# Mutating a minibinder against a MaoC family dehydratase

Our target was a MaoC family dehydratase from Glycocaulis: MTQHPRLSLGLEPGSVMGVSDWTTLTQEDFNIFGKVTRDEDPMHTDPDWCAAHGPFPTTISFGFFTLSLLTGFSHQASPWPEGAYAINYGFDRIRFLAPVPVNSRVRGRFVFLGAEPREDGSFLTRTEVTVEIEGVEKPALVAEWLGLVFPPEAQRRLDTR

The starting design was a 93-residue minibinder: GERWRFSPEQRAKFRAAAERALARARRPAYRRFLESLLEWLDAGGEIDASWLTEEDRRMLRIAIKYIEDEENEDEALFILQVALQRAEAGRRR

Computed backbone of the complex, before any changes:
Amino acid sequence: MTQHPRLSLGLEPGSVMGVSDWTTLTQEDFNIFGKVTRDEDPMHTDPDWCAAHGPFPTTISFGFFTLSLLTGFSHQASPWPEGAYAINYGFDRIRFLAPVPVNSRVRGRFVFLGAEPREDGSFLTRTEVTVEIEGVEKPALVAEWLGLVFPPEAQRRLDTR
Amino acid sequence: GERWRFSPEQRAKFRAAAERALARARRPAYRRFLESLLEWLDAGGEIDASWLTEEDRRMLRIAIKYIEDEENEDEALFILQVALQRAEAGRRR
């Protein structure tokens, strides 16, 4: 039985909707994020403490910092036409799977899971996201991310008689 | 199974629209979609009808109306993109 008819051009199970560029996670990033979130835990913000006492030999990223990068990754990996845009709507699940040491490079891999039309002309989309760590088989995190995707501006004038 | 497809005339209109969009597109993932769409259309533009819900069929009808009117072709391509992505996800239902 044919598993991938002619439609399966990048839309089949396991097919990648988009992949972002690599991003280096720096100590400055961790320090800024810790300050902004008021969580300056030395595991993320103090390299000397990590070297001397920490469970890891370096600082590691916050799980939520790594998660926050999805918005930037999605812009680089967006499959939608210019003029369309997506609004963050939530997650069905998130799993933090591996620590991300300072100076690691990470990227987002996006797999489309589905979309439902809404009355306002947008679509509620579901995307499986994997944050990969360069050189590490186990991902930093996996999530099922929900978005509201709006069509290009010309289509926003949908309520006409 | 049962197959769903565009008419030859509909395929030609979507093909022309996709070519125009590709000439303007900058986002790599959107460009990849448009290239895949062109290949799919050239191969006949058909899918297994059992993958389509009634909502998917309605979306396809809307996309067809927009492309036949030769207005809103960017929206027609957007709706088609979502319908095709939904159909592929529906294959797993």
């Amino acid at each position: 039985m044919t598993q991938h008819p002619r439609l399966s051009l990048g839309l089949e199970p396991g097919s990648v909707m988009g992949v972002s560029d690599w991003t280096t996670l720096t100590q400055e990033d961790f320090n800024i994020f810790g300050k902004v979130t008021r969580d300056e835990d030395p595991m993320h913000t103090d390299p000397d403490w990590c070297a001397a006492h920490g469970p890891f030999p370096t600082t590691i990223s916050f799980g939520f910092f790594t998660l926050s990068l999805l918005t930037g990754f999605s812009h680089q990996a967006s499959p939608w036409p210019e003029g369309a845009y997506a609004i963050n709507y939530g997650f069905d699940r998130i799993r933090f799977l591996a620590p991300v040491p300072v100076n690691s490079r990470v990227r987002g891999r996006f797999v489309f899971l589905g979309a439902e039309p809404r009355e306002d002309g947008s679509f509620l989309t579901r995307t499986e996201v994997t944050v990969e760590i360069e050189g590490v088989e186990k991902p930093a995190l996996v999530a099922e991310w929900l978005g509201l995707v709006f069509p290009p501006e010309a289509q926003r004038r949908l309520d006409t008689r | 199974g049962e197959r769903w497809r565009f008419s030859p005339e509909q395929r030609a209109k979507f093909r022309a629209a996709a070519e125009r969009a590709l000439a303007r597109a900058r986002r790599p993932a959107y460009r990849r979609f448009l290239e895949s769409l062109l290949e799919w259309l050239d191969a006949g533009g058909e899918i297994d009808a059992s993958w389509l819900t009634e909502e998917d069929r309605r979306m396809l009808r809307i996309a067809i109306k927009y492309i036949e009117d030769e207005e809103n072709e960017d929206e027609a391509l957007f709706i088609l993109q979502v319908a095709l992505q939904r159909a592929e996800a529906g294959r797993r239902r």

Let's begin with the site. The binder's fourth helix lay across a largely nonpolar surface that included the target's L11, W80, F112 and F123. Its second helix and the preceding loop met the target's loop from S78 to E82, and that helix also reached target L7 and L9. The third helix touched target P117 and F123.

Every structure here was predicted, and every verdict on binding was computed from those models rather than measured. Each variant was made from the running best, initially the starting design, and compared with it.

## A25Y/R58L/E75S

We start at the margins. Binder A25, in a loop, grazed target E82, and R58, in helix 3, grazed target P117. E75, in helix 4, had no steady partner.

The combination was predicted to be damaging. The variant could not be placed reliably on the target, and such faint original contacts did not explain why.

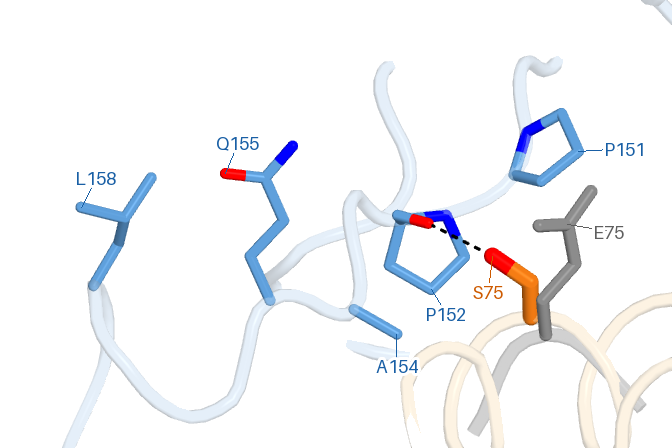
Binder E75S near target P151, P152 and Q155, with the old side chain gray, the new one orange and target residues blue. Only one of the repeated predictions is pictured each time, with dashes for its possible hydrogen bonds; the discussion ignores those that don't recur across predictions.

## F78I/L84Y/A89P

These mutations all fell in helix 4. Binder F78 nestled among target W80, P81, F123, V149, P151 and P152. Binder L84 made no lasting contact, and A89 brushed target L113.

The result was a large predicted loss, with no dependable bound model. Isoleucine may have filled the ring's space poorly, and proline may have disturbed the helix, but we could not separate the effects.

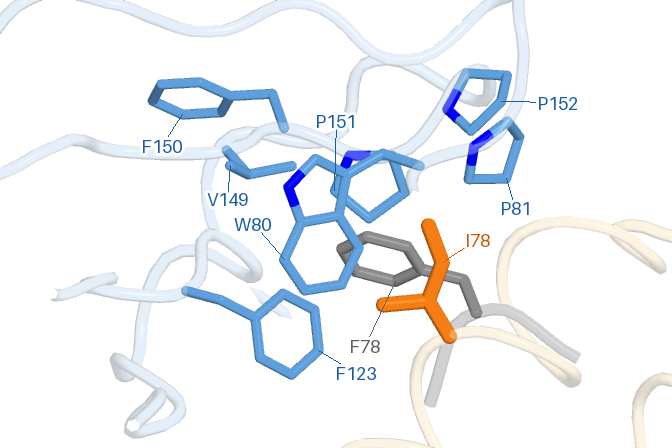
Binder F78I among target W80, P81, F123 and V149.

## Y30A

Binder Y30, in helix 2, rested against target P79, W80 and P81. Alanine cut it back to a methyl group.

This was computed to be unfavorable, and the binder's placement became uncertain. Aromatic rings stack well on prolines, so lost packing was a plausible cause.

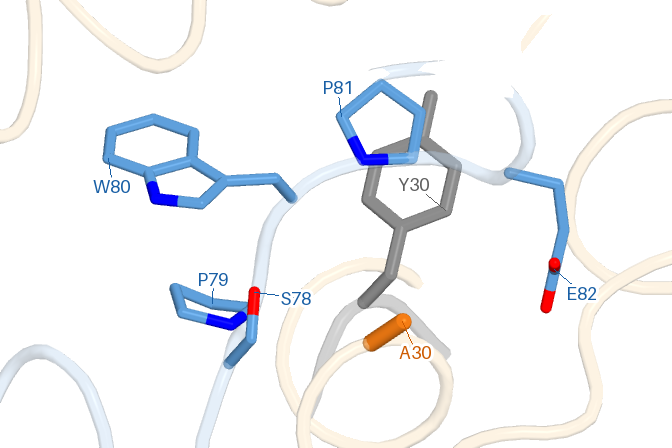
Binder Y30A beside target P79, W80 and P81.

## Y30F

What about removing only the hydroxyl? Phenylalanine retained the ring that had lain against target P79, W80 and P81.

It too was a poorer predicted binder, without a reliable pose. The hydroxyl therefore seemed to matter, although the starting contacts showed no hydrogen bond to account for that.

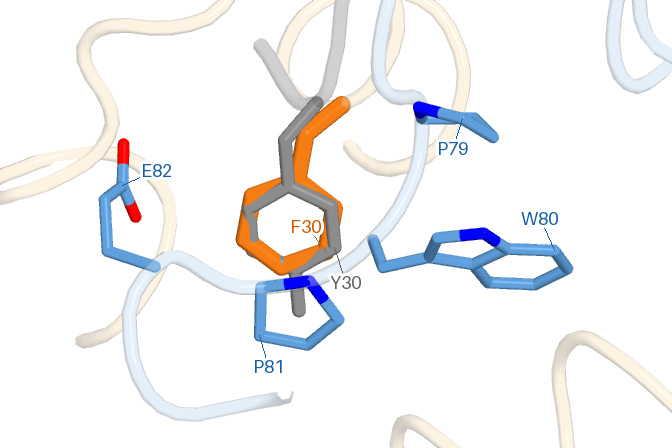
Binder Y30F beside target P79 through E82.

## W51K/F78V/L84Y

Here binder W51, a loop residue touching target L7, became lysine. F78, in its niche by target W80 and F123, became valine, and the binder's unengaged L84 became tyrosine.

Together they were predicted to be strongly deleterious, and no trustworthy complex emerged. Valine may have left a cavity, though this variant shared L84Y with the earlier F78I variant, so the ring was not the only suspect.

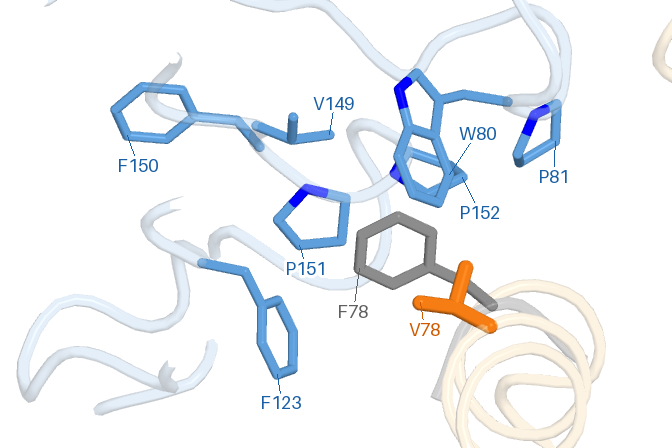
Binder F78V, overlaid on the earlier design's pose, near target W80, F123 and V149.

## E55K/F78Y/Q85E

This time binder F78 gained a hydroxyl. E55, on helix 3 against target P117, reversed its charge, and Q85, on helix 4 against target L11, W80 and F112, became acidic.

The predicted loss was again large, and the binding geometry was unresolved. Burying a hydroxyl or a charge among nonpolar residues is costly, and either could have contributed.

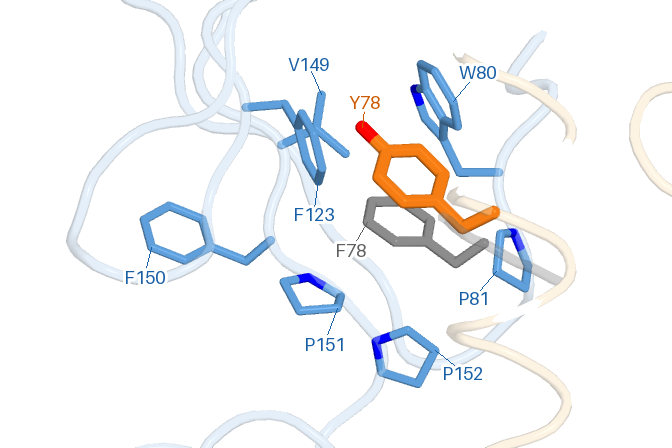
Binder F78Y, overlaid on the earlier design's pose, near target W80, F123 and P151.

## E55V/Q81M

Binder E55, the neighbor of target P117, now became valine. Methionine replaced Q81 in helix 4, which had leaned on target W80 and hydrogen-bonded to the backbone of target P79.

The pair was predicted to be tolerated, but brought no advance and was not kept. V55 still touched target P117, while M81 gave up the hydrogen bond and lay against target L11 and W80. Elsewhere, binder R58 gained a salt bridge to target E119 and binder M59 left target F123, among other shifts that may have cancelled out.

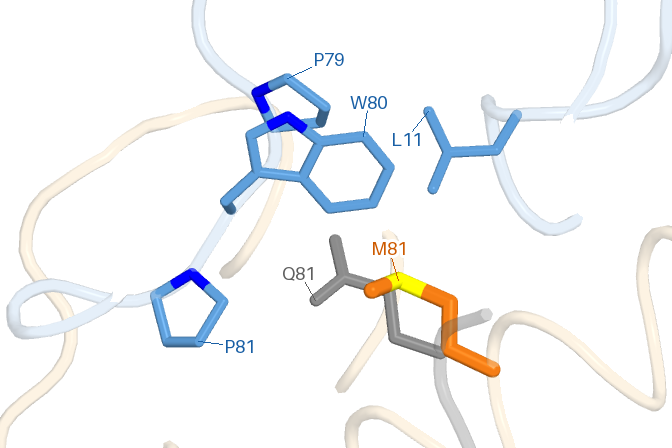
Binder Q81M near target L11, P79 and W80.

## R27N/E55N

Binder R27, in the loop before helix 2, lay along target S78 and E82 and hydrogen-bonded to the backbone of target W80 and P81. It became asparagine, as did E55 beside target P117.

This was computed to be highly unfavorable, leaving no clear bound arrangement. Since position 55 had accepted valine, suspicion fell on R27N, whose shorter side chain probably could not reach that backbone. Neither mutation was tested alone, however.

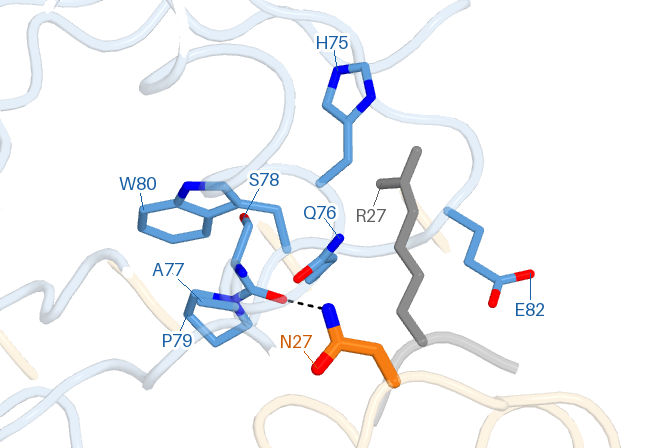
Binder R27N near target S78, W80 and E82.

## E71D/E88M

Binder E71 sat in a loop without a regular target partner. E88, in helix 4, touched target E12 and hydrogen-bonded to its backbone.

Here we saw a predicted gain, and the variant became the running best. M88 settled against target L7, while D71 only skimmed target R156. Trading an acid beside another acid for nonpolar packing was the likelier explanation, although the mutations came together.

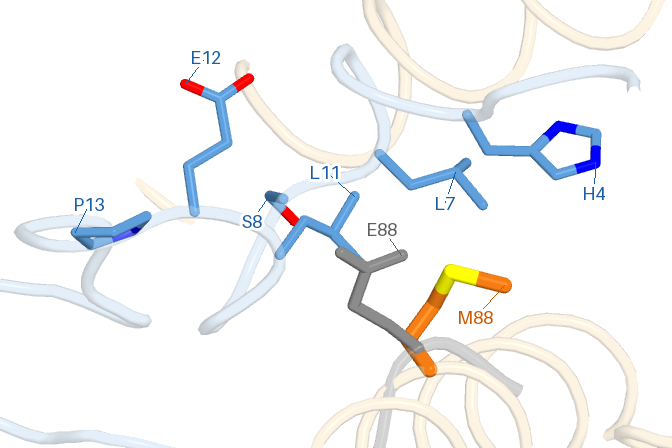
Binder E88M near target L7, L11 and E12.

## Q81F

We return to binder Q81, with its contact to target W80 and its hydrogen bond to the target's P79 backbone.

Phenylalanine was predicted to be deleterious. The ring reached target L11, P79, W80 and F112, but binder R27 lost its contact with target S78 and its bond to target P81. Methionine had also given up Q81's hydrogen bond without a net penalty, so the rigid ring may instead have nudged neighboring contacts out of place.

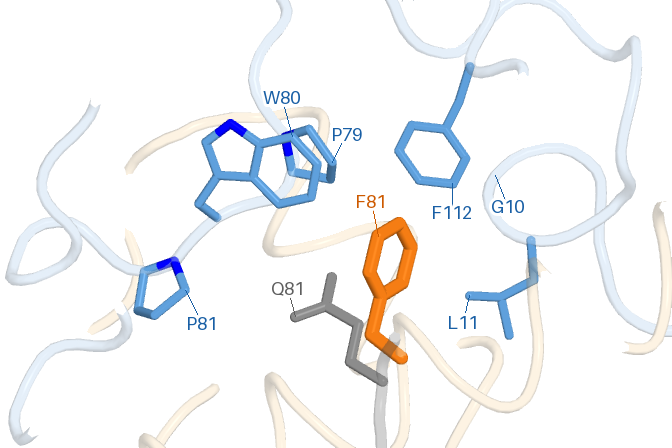
Binder Q81F among target L11, P79, W80 and F112.

## A29S/D74Y

Both of these binder residues faced prolines. A29, in helix 2, touched target P79, and D74, in helix 4, touched target P152.

The variant was a far poorer predicted binder. Yet both contacts survived, and S29 added hydrogen bonds to the backbone of target M17 and A77. The contacts did not explain the loss, a reminder that extra hydrogen bonds guarantee nothing.

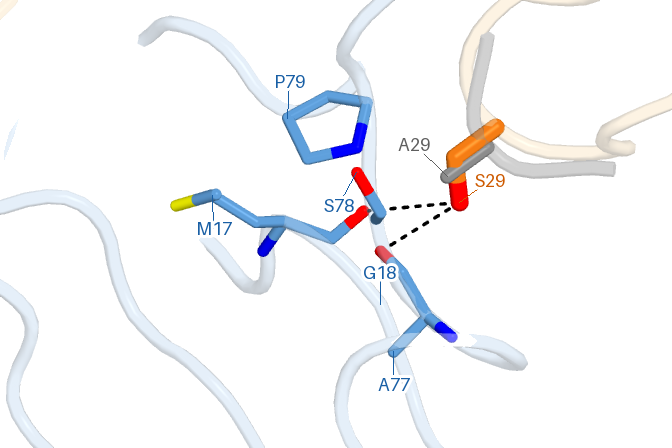
Binder A29S near target M17, A77 and P79.

## Q85R

In the running best, binder Q85 lay against target L9, W80 and F112. Arginine brought extra length and a positive charge.

It was predicted to be strongly advantageous and was carried forward. R85 stretched along target L11, M17, P79 and F112 and hydrogen-bonded to the backbone of target G10. Its long aliphatic stem probably suited the nonpolar surface while delivering a donor to the target's loop.

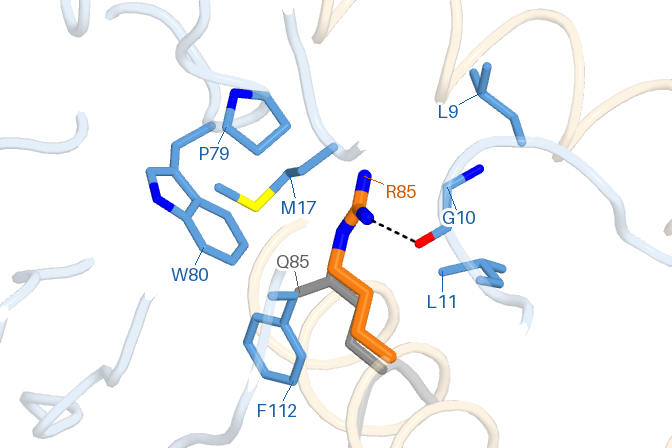
Binder Q85R among target G10, L11, M17 and F112.

## R3T/A16K/I67V

These mutations lay in the binder's first strand, first helix and third helix, respectively. None of the original residues held a steady contact with the target.

The set was predicted to be neutral, and the running best stood. The replacements made no steady contacts either, which probably explained the indifference, despite shifts elsewhere such as a salt bridge from binder R91 to target E12.

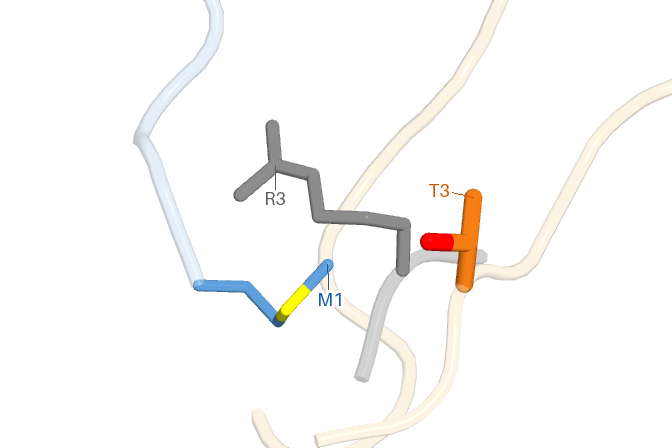
Binder R3T with target M1.

## R3T/W51L/R85W

R3T returned alongside W51L, and by now neither binder position engaged the target. Tryptophan replaced R85, which had bonded to target G10 and touched target L11, M17, P79 and F112.

This trio was predicted to be beneficial and became the running best. W85 kept those packing partners, added target W80 and hydrogen-bonded to the backbone of target L9. Binder W40 and L84 also closed onto L9. A broad ring with its own donor plausibly fitted this hollow better, though T3 and L51, still without contacts, could have helped indirectly.

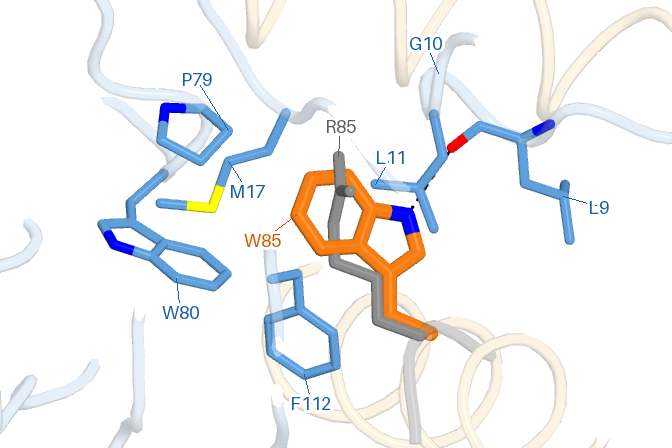
Binder R85W among target L9, M17, W80 and F112.

## W85Y/R86K

Next, binder W85, which spanned the target's hollow from L9 to M17 and F112, became tyrosine. Its neighbor R86, bonded to the backbone of target A115 and salt-bridged to target E116, became lysine.

A predicted loss followed. K86 preserved both interactions, whereas Y85 lacked the bond to target L9 and the contact with target M17. That suggested the smaller ring was responsible, without proving it.

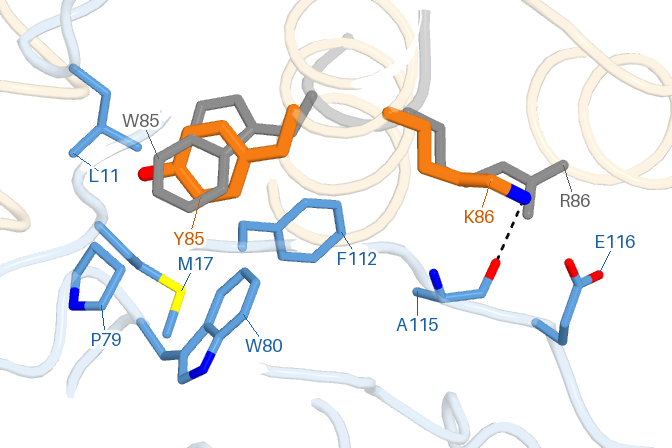
Binder W85Y/R86K near target M17, F112, A115 and E116.

## W85L/M88A

Leucine now replaced binder W85 in that same hollow, and alanine replaced M88, which by this stage covered target L7, S8, L9 and L11.

The pair was computed to be unfavorable. L85 retained target L11, W80 and F112 but lost M17, P79 and the bond to L9, while A88 scarcely reached target L7 and L11. Both smaller side chains probably left the surface underfilled.

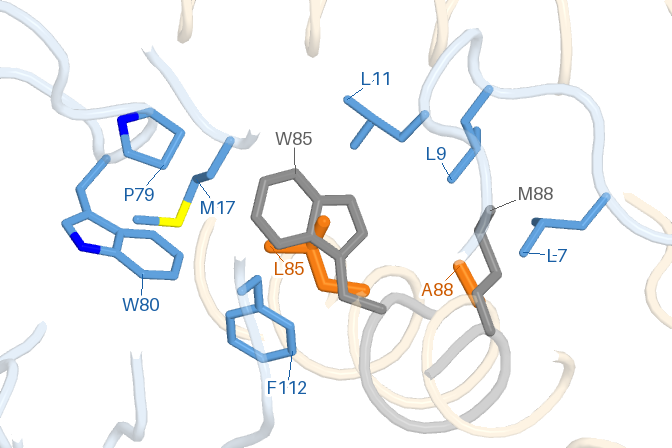
Binder W85L/M88A near target L7, L11, M17 and W80.

## R3T/W51L/E71D/Q85W/E88M

The overall best carried these mutations and was a far better predicted binder than the start, with a confidently modelled interface.

Its sequence was: GETWRFSPEQRAKFRAAAERALARARRPAYRRFLESLLEWLDAGGEIDASLLTEEDRRMLRIAIKYIEDEDNEDEALFILQVALWRAMAGRRR

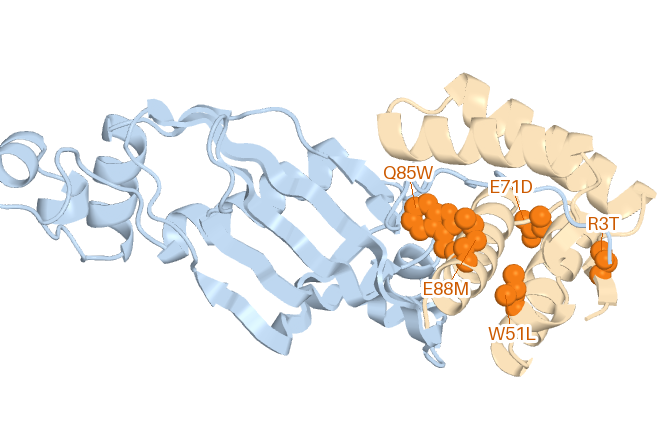
The whole final complex, with the target pale blue, the binder pale orange and side chains that differ from the start as orange spheres.

So what did this target want? The predictions favored a large side chain at binder position 85 that could reach target M17 and donate a hydrogen bond to the backbone around target L9 and G10. Arginine did so, as did tryptophan in the best design. Nearby, they appeared to favor a long nonpolar residue at binder position 88, with methionine covering target L7 and L11.

They also favored keeping binder Y30, hydroxyl included, against target P79 through P81. Variants with several mutations suggested keeping binder F78 in its nonpolar niche and R27 on the backbone of the target's loop. Binder position 81 suited glutamine or flexible methionine better than phenylalanine.

The predictions argued against shrinking these anchors, and against the combinations that put a hydroxyl at 78 with an acid at 85, or serine at 29 with tyrosine at 74. Overall, they favored covering the target's nonpolar surface while offering hydrogen bonds to the backbone of its loops.